Student: One leucine of the target, carbon monoxide dehydrogenase subunit G from Bacillota, lies against both helix 1 and helix 3 of this 68-residue minibinder.

Target: MASCTHQAEVNIPIGAIWSFVSDIGNWAPLVPGYIAHEVLSDKESTWSFKSDMGIIKKKIELKVDITSWQEPTKVTFHLTGLNEKFTGHGYFLAEKGRNKKNIMTGSLEISAEGMMAKVANSLLNTALPEITAELTEAVALKAEQEYREHAGV

Starting binder: MSEIERKIAKIGMGAVEVIKDPNASQEQKQEAIRRLREGIRLIREHGYSKITEIAFAIALEKLKRLAQ

Computed backbone of the complex, before any changes:
């Protein structure tokens, strides 16, 4: 099956990538259809999404649990559907790439549960690599923009 | 698996085949779109899970883009 990971070049220090992705408030708004999130603790939050693009016009609620902070390189998280039966796993990983350029890997896994899960997962898998790539690139771009804005007076 | 569930599953798997086929004709794409809309209606009518409906909707949007 197609990979659920994507690498983007991020032309900022590893620690700056980490600082951006380790705070879910920095990247939660980059998810398409984002409505809001509520921080319950340093590792727990709830998120709400709504599609404005037509077909998905329902509010999706989920819990995000940060499962690991491996400073300065990796954050991992779990997703649990609150009003729908699905689970997920993901991470962002910052590492040195070639020619002193840094890279960030984004990873996303989502699994529908319950009745009809097999067909639902097959359909989701047709789009998940693209979604993973788009999110990873958006996070990379925003992290660079935030770094440059703070580096500039 | 019920007869309705079998129909929904067949619709979904058929759409996967069309999405993965780089040589799918415009007619094949339009038929898959029509059937996905029917599948979404059946999911709603029979009260199947919203995640299944969302999966169908995601596939529908992908096919619309491929059919342009």
């Amino acid at each position: 099956m197609a990979s659920c990971t994507h690498q983007a070049e991020v032309n900022i220090p590893i620690g700056a990538i980490w600082s951006f992705v380790s705070d879910i408030g920095n990247w939660a708004p980059l998810v398409p259809g984002y409505i809001a999130h509520e921080v319950l603790s340093d590792k727990e939050s709830t998120w709400s999404f709504k599609s404005d693009m037509g077909i998905i016009k329902k509010k999706i609620e989920l819990k995000v649990d940060i499962t690991s902070w491996q400073e300065p390189t990796k954050v991992t998280f779990h997703l649990t559907g609150l009003n729908e039966k699905f689970t997920g796993h993901g991470y962002f990983l910052a590492e040195k790439g070639r020619n002193k350029k840094n890279i960030m890997t984004g990873s996303l896994e989502i699994s529908a549960e319950g009745m009809m899960a097999k067909v639902a997962n097959s359909l989701l898998n047709t789009a998940l690599p693209e979604i993973t790539a788009e999110l990873t690139e958006a996070v990379a771009l925003k992290a660079e923009q935030e770094y440059r804005e703070h580096a500039g007076v | 698996m019920s007869e309705i569930e079998r129909k929904i599953a067949k619709i979904g798997m058929g759409a996967v085949e069309v999405i993965k086929d780089p040589n799918a004709s415009q007619e094949q794409k339009q038929e898959a779109i029509r059937r996905l809309r029917e599948g979404i209606r059946l999911i709603r009518e029979h009260g199947y899970s919203k995640i299944t409906e969302i999966a169908f909707a995601i596939a529908l949007e992908k096919l619309k883009r491929l059919a342009q």

What surrounds that leucine?

Tutor: It is Leu123, on a helix with Val119 and Thr126, near the target's Met115 and Met116. All structures and outcomes here are computed, not measured. Each variant is compared with the reference, the best design so far.

Student: How would you classify the binder variant p.Val16Ile/p.Phe56Gln?

Tutor: Strongly affinity-reducing, by prediction. In the reference, Val16 on helix 1 meets the target's Ser122, Leu123 and Thr126, while Phe56 on helix 3 covers Leu123. The variant cannot be placed reliably, so its contacts are unknown.

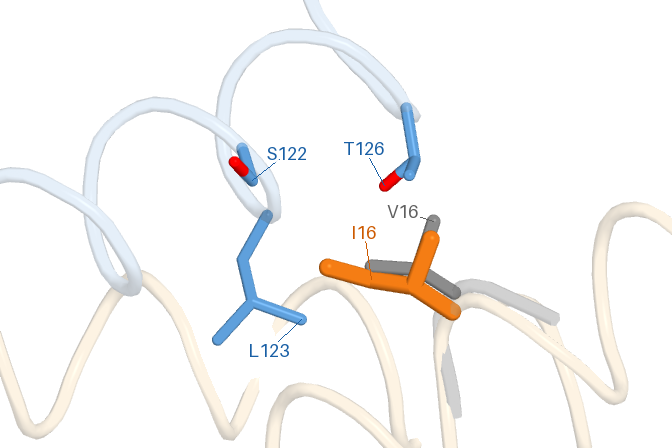
The p.Val16Ile edit near target Ser122, Leu123 and Thr126, with the old side chain gray, the new orange and target residues blue. Throughout, dashed lines are the polar contacts of just the one model drawn; some don't hold up in repeat predictions, and the text doesn't count them.

Student: What consequence does p.Lys64Arg have?

Tutor: Essentially none is predicted. Neither positive side chain keeps a lasting hold on the target from this spot on helix 3.

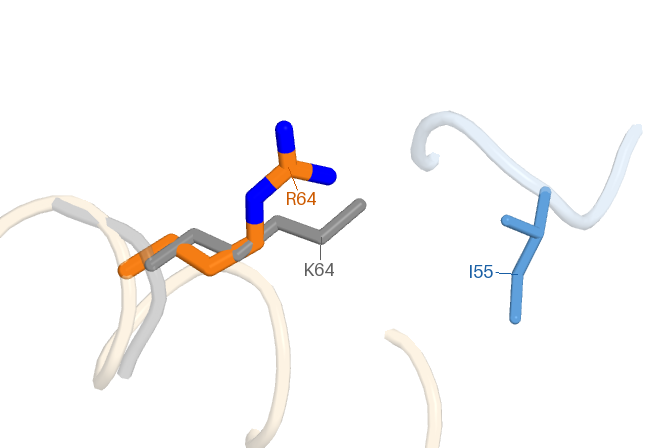
The p.Lys64Arg edit with target Ile55.

Student: What's p.Glu53Tyr/p.Phe56Leu likely to do?

Tutor: Likely diminish binding. Tyr53 rests against the target's Ile56 and Lys58, where glutamate only grazes Lys58. Leu56 still reaches Leu123, but the binder's Ala59 no longer does. Either edit could be responsible.

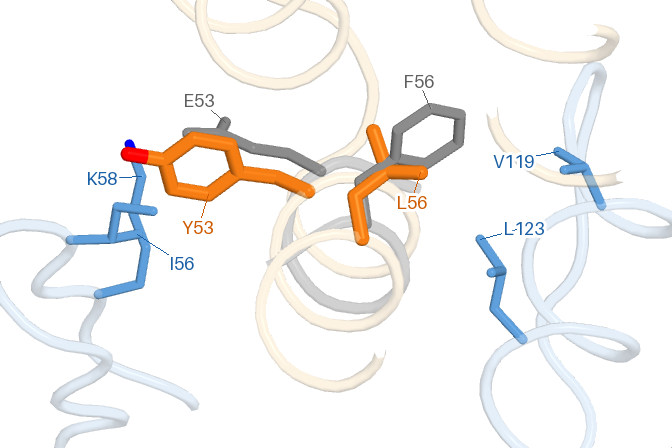
The p.Glu53Tyr/p.Phe56Leu edits with target Ile56, Lys58, Val119 and Leu123.

Student: Where does p.Val16Ile fall on its own?

Tutor: It is predicted to reduce affinity. Ile16 loses Thr126 and the binder's Met13 loses Ser122, although its Ile58 gains Ala127. The extra carbon may crowd a snug fit. The earlier pair fares much worse, suggesting that polar Gln56 adds harm beside Leu123.

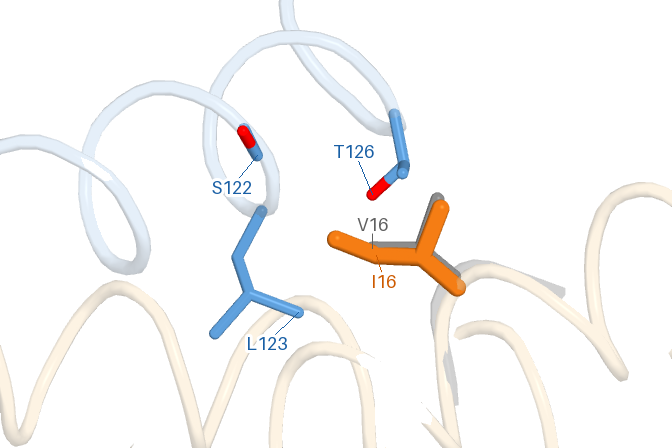
The p.Val16Ile edit with target Ser122, Leu123 and Thr126.

Student: What follows from p.Ile19Val?

Tutor: Modelled binding is about unchanged. The shorter side chain still reaches Thr126 from helix 1, though the binder's Lys50 loses a backbone hydrogen bond to the target's Glu84. Ile19 stays.

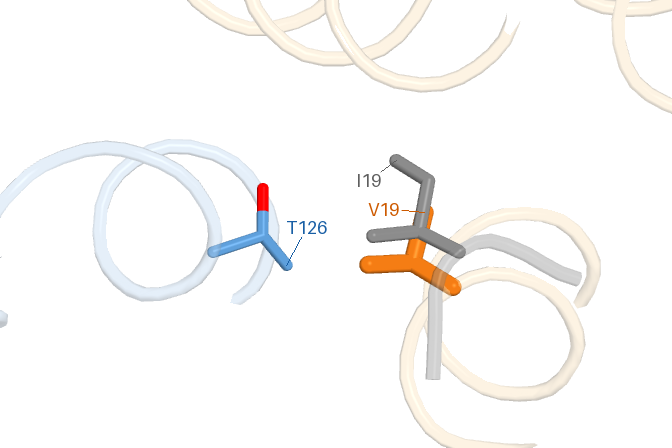
The p.Ile19Val edit with target Thr126.

Student: What should I expect from p.Tyr48Gln?

Tutor: Likely nothing. This loop tyrosine leans on Met115, whereas glutamine just brushes Met116, and the binder's Ala9 gains Val119. The ring appears dispensable.

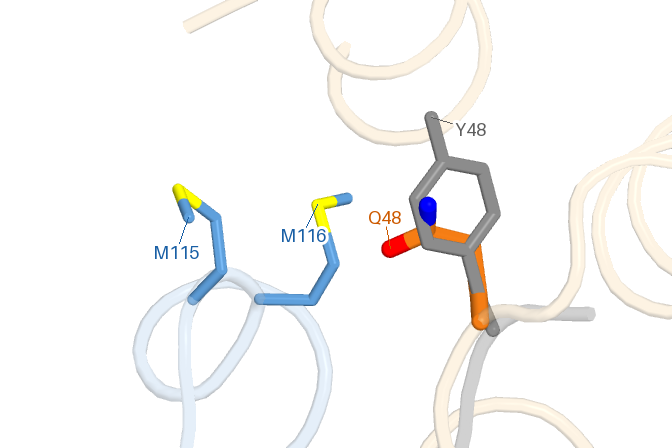
The p.Tyr48Gln edit with target Met115 and Met116.

Student: Which class fits p.Glu5Asp/p.Phe56Ile?

Tutor: Affinity-reducing, in the model. Position 5, early in helix 1, trades Met115 for Met116. Ile56 keeps Leu123, but Ala59 again loses it, despite new contacts elsewhere. Every variant replacing Phe56 has fallen back, hinting that its broad ring matters, though each carries a second edit.

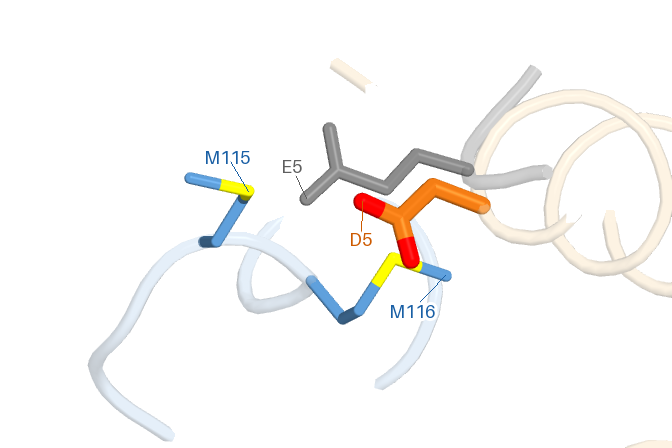
The p.Glu5Asp edit with target Met115 and Met116.

Student: What does p.Ala9Pro do to binding?

Tutor: Predicted binding becomes stronger. Alanine only skims Met116 and Val119, whereas proline nestles against both, and the binder's Phe56 gains Val119. Proline often strains a helix, but here its compact ring may fill a nonpolar gap. This becomes the reference.

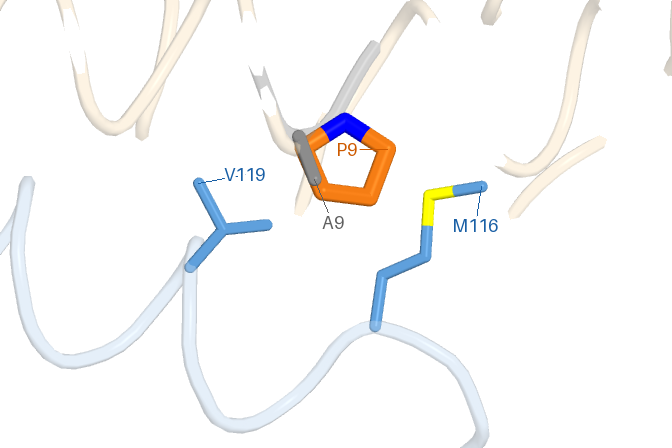
The p.Ala9Pro edit with target Met116 and Val119.

Student: What's the likely effect of p.Pro9Thr/p.Thr52Val?

Tutor: Likely little. Val52 on helix 3 keeps threonine's contact with Met116. Thr9 loosens from Met116 and Val119, while the binder's Ile51 loses Phe86 and its Phe56 loses Val119. The more hydrophobic valine might compensate, or proline may not be uniquely suitable. Pro9 stays.

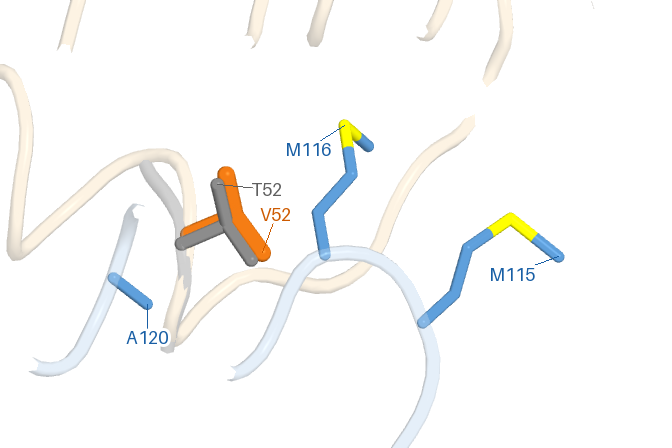
The p.Thr52Val edit with target Met115, Met116 and Ala120.

Student: How would you classify p.Glu53Trp/p.Ala57Met?

Tutor: As predicted to reduce affinity. Tryptophan spreads over the target's Met53, Ile56 and Lys58, where glutamate just grazes Ile56. Met57 keeps alanine's contact with Met53, but Pro9 loses Val119. The combined bulk on helix 3 may shift the binder.

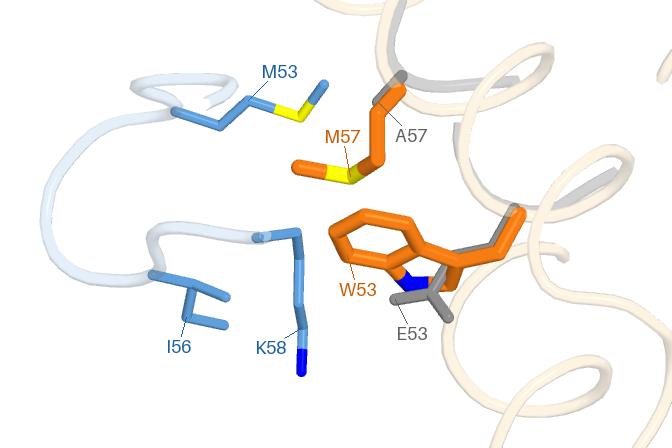
The p.Glu53Trp/p.Ala57Met edits with target Met53, Ile56 and Lys58.

Student: What consequence does p.Glu5Ser have?

Tutor: The computed binding hardly changes. Glutamate only skims Met115 and Met116, and serine skims Met116, so there seems little to lose.

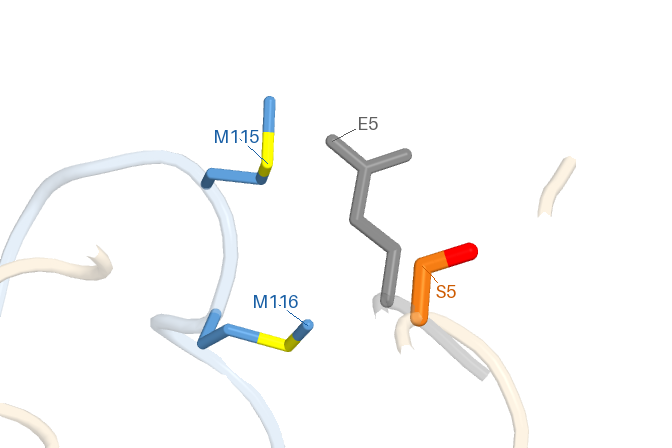
The p.Glu5Ser edit with target Met115 and Met116.

Student: What's p.Met13Pro likely to do?

Tutor: Likely diminish binding greatly. Methionine lies across Val119 and Ser122, and proline holds neither. The binder's Pro9, Ile51 and Thr52 also lose contacts. Removing a long nonpolar side chain probably hurts, and a second proline may distort helix 1.

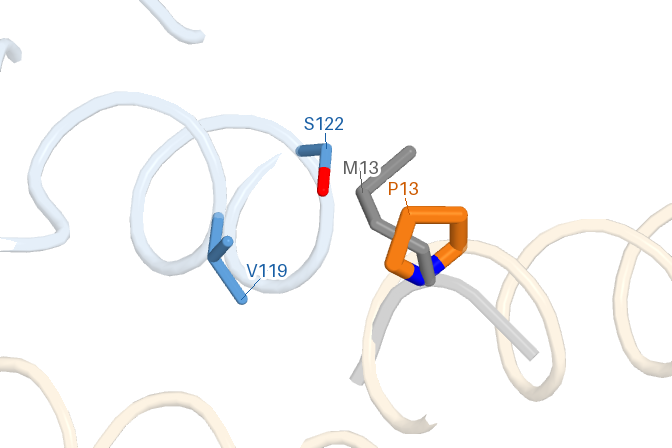
The p.Met13Pro edit with target Val119 and Ser122.

Student: Which class does p.Ile40Val belong in?

Tutor: Neutral, by prediction. On helix 2, valine meets the target's Ile55, which isoleucine does not steadily reach, and the binder's Ile58 gains Ala127. These additions do not explain the flat result.

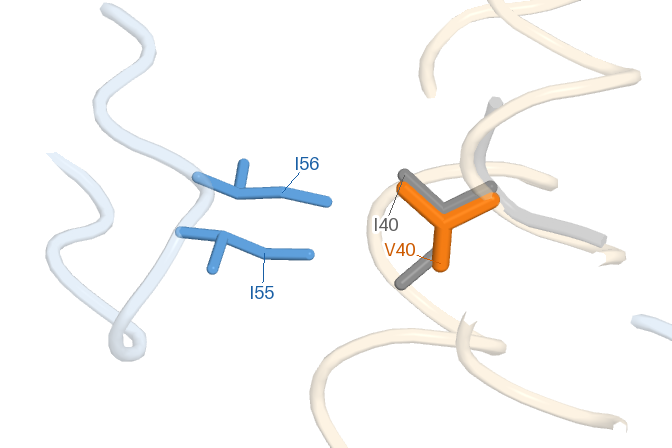
The p.Ile40Val edit with target Ile55 and Ile56.

Student: What follows from p.Glu5Met?

Tutor: No clear change is predicted. Methionine settles more closely against Met115 and Met116, but Pro9 and Phe56 both lose Val119. Gains and losses may cancel.

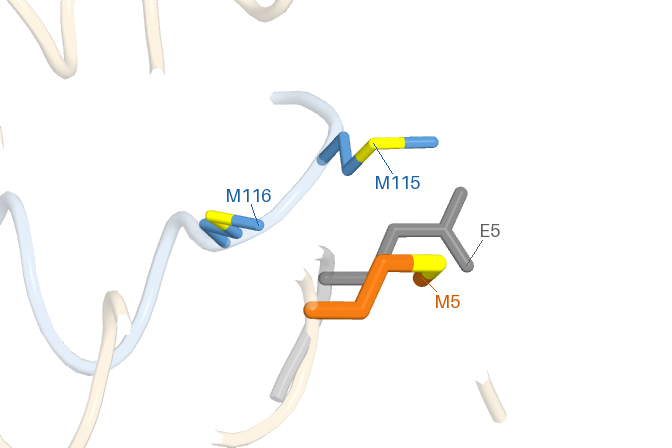
The p.Glu5Met edit with target Met115 and Met116.

Student: What should I expect from p.Met13Ala/p.Glu53Asp?

Tutor: Likely weaker binding. Ala13 loses Ser122 and scarcely reaches Val119, while Asp53 brushes the target's Lys58 instead of Ile56. Pro9 loses Val119, and the binder's Ile58 loses the target's Met53. Since alanine suits helices, this fits a need for methionine's reach, though Asp53 may contribute.

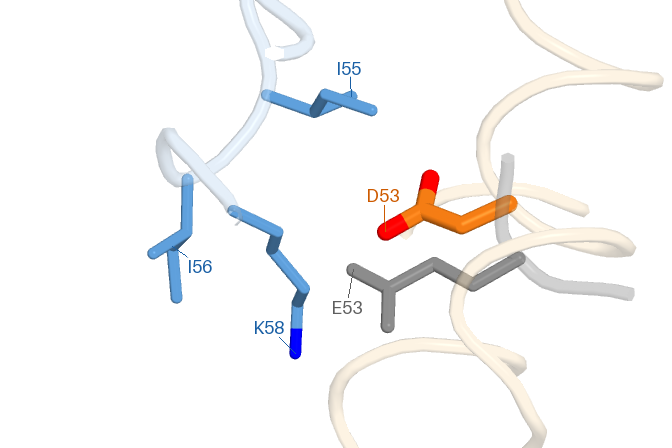
The p.Glu53Asp edit with target Ile55, Ile56 and Lys58.

Student: How would you classify p.Ile51Val?

Tutor: Neutral in the model. Near the start of helix 3, isoleucine contacts Phe86 and Ala112, and its backbone hydrogen-bonds to Glu84. Valine touches Glu84 and Ala112 but gives up that bond and Phe86, apparently at little cost.

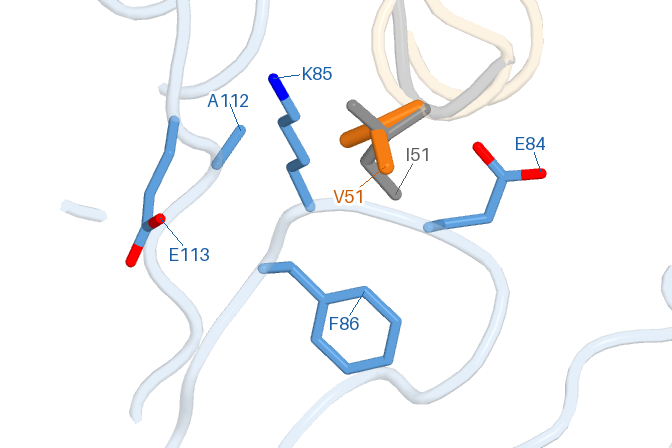
The p.Ile51Val edit with target Glu84, Phe86 and Ala112.

Student: What consequence does p.Ile58Leu/p.Leu63Ala have?

Tutor: Binding is predicted to become stronger, so both edits are kept. Leu58 retains the target's Met53 and adds Ala127 and Ile131, although the binder's Ala55 loses Leu123 and its Lys62 loses a side contact with Thr126. Position 63 makes no lasting contact either way. Leucine, branching farther from the backbone, may fit this hydrophobic patch better, but neither edit is tested alone.

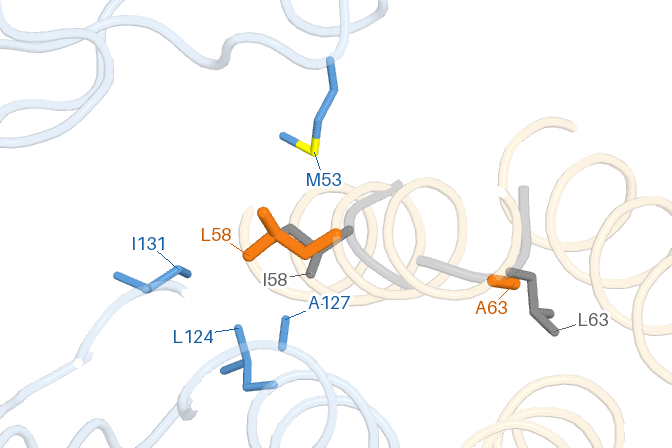
The p.Ile58Leu/p.Leu63Ala edits with target Met53, Leu124, Ala127 and Ile131.

Student: Which design is best overall?

Tutor: That one, carrying p.Ala9Pro/p.Ile58Leu/p.Leu63Ala. It is predicted to bind better than the start, with a confidently modelled interface.

Final binder: MSEIERKIPKIGMGAVEVIKDPNASQEQKQEAIRRLREGIRLIREHGYSKITEIAFALALEKAKRLAQ

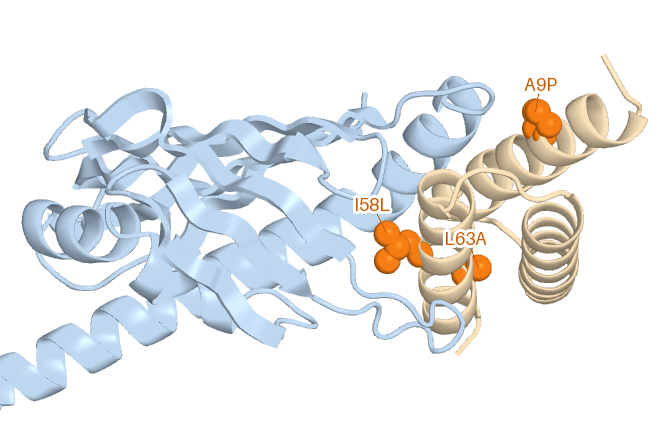
The final complex, with the target pale blue, the binder pale orange and side chains that differ from the start as orange spheres.

Student: So what does this target want from a binder?

Tutor: The predictions favor closely fitted nonpolar side chains along the Leu123 helix. On binder helix 1, that means compact Pro9 against Met116 and Val119, long Met13 over Val119 and Ser122, and small Val16 beside Leu123. On helix 3, they favor aromatic Phe56 over Val119 and Leu123, and Leu58 toward the target's Met53, Ala127 and Ile131, though the evidence for both comes from paired edits. The binder's Lys62 and Arg65 form salt bridges with Glu130, but no variant tests them.

Binder positions 5, 19, 40, 48, 51 and 64 tolerate the single edits tried. The predictions argue against isoleucine at 16 and proline at 13. Less certainly, they disfavor shortening Met13, replacing Phe56 or putting a large aromatic at 53, where added contacts come with weaker predicted binding.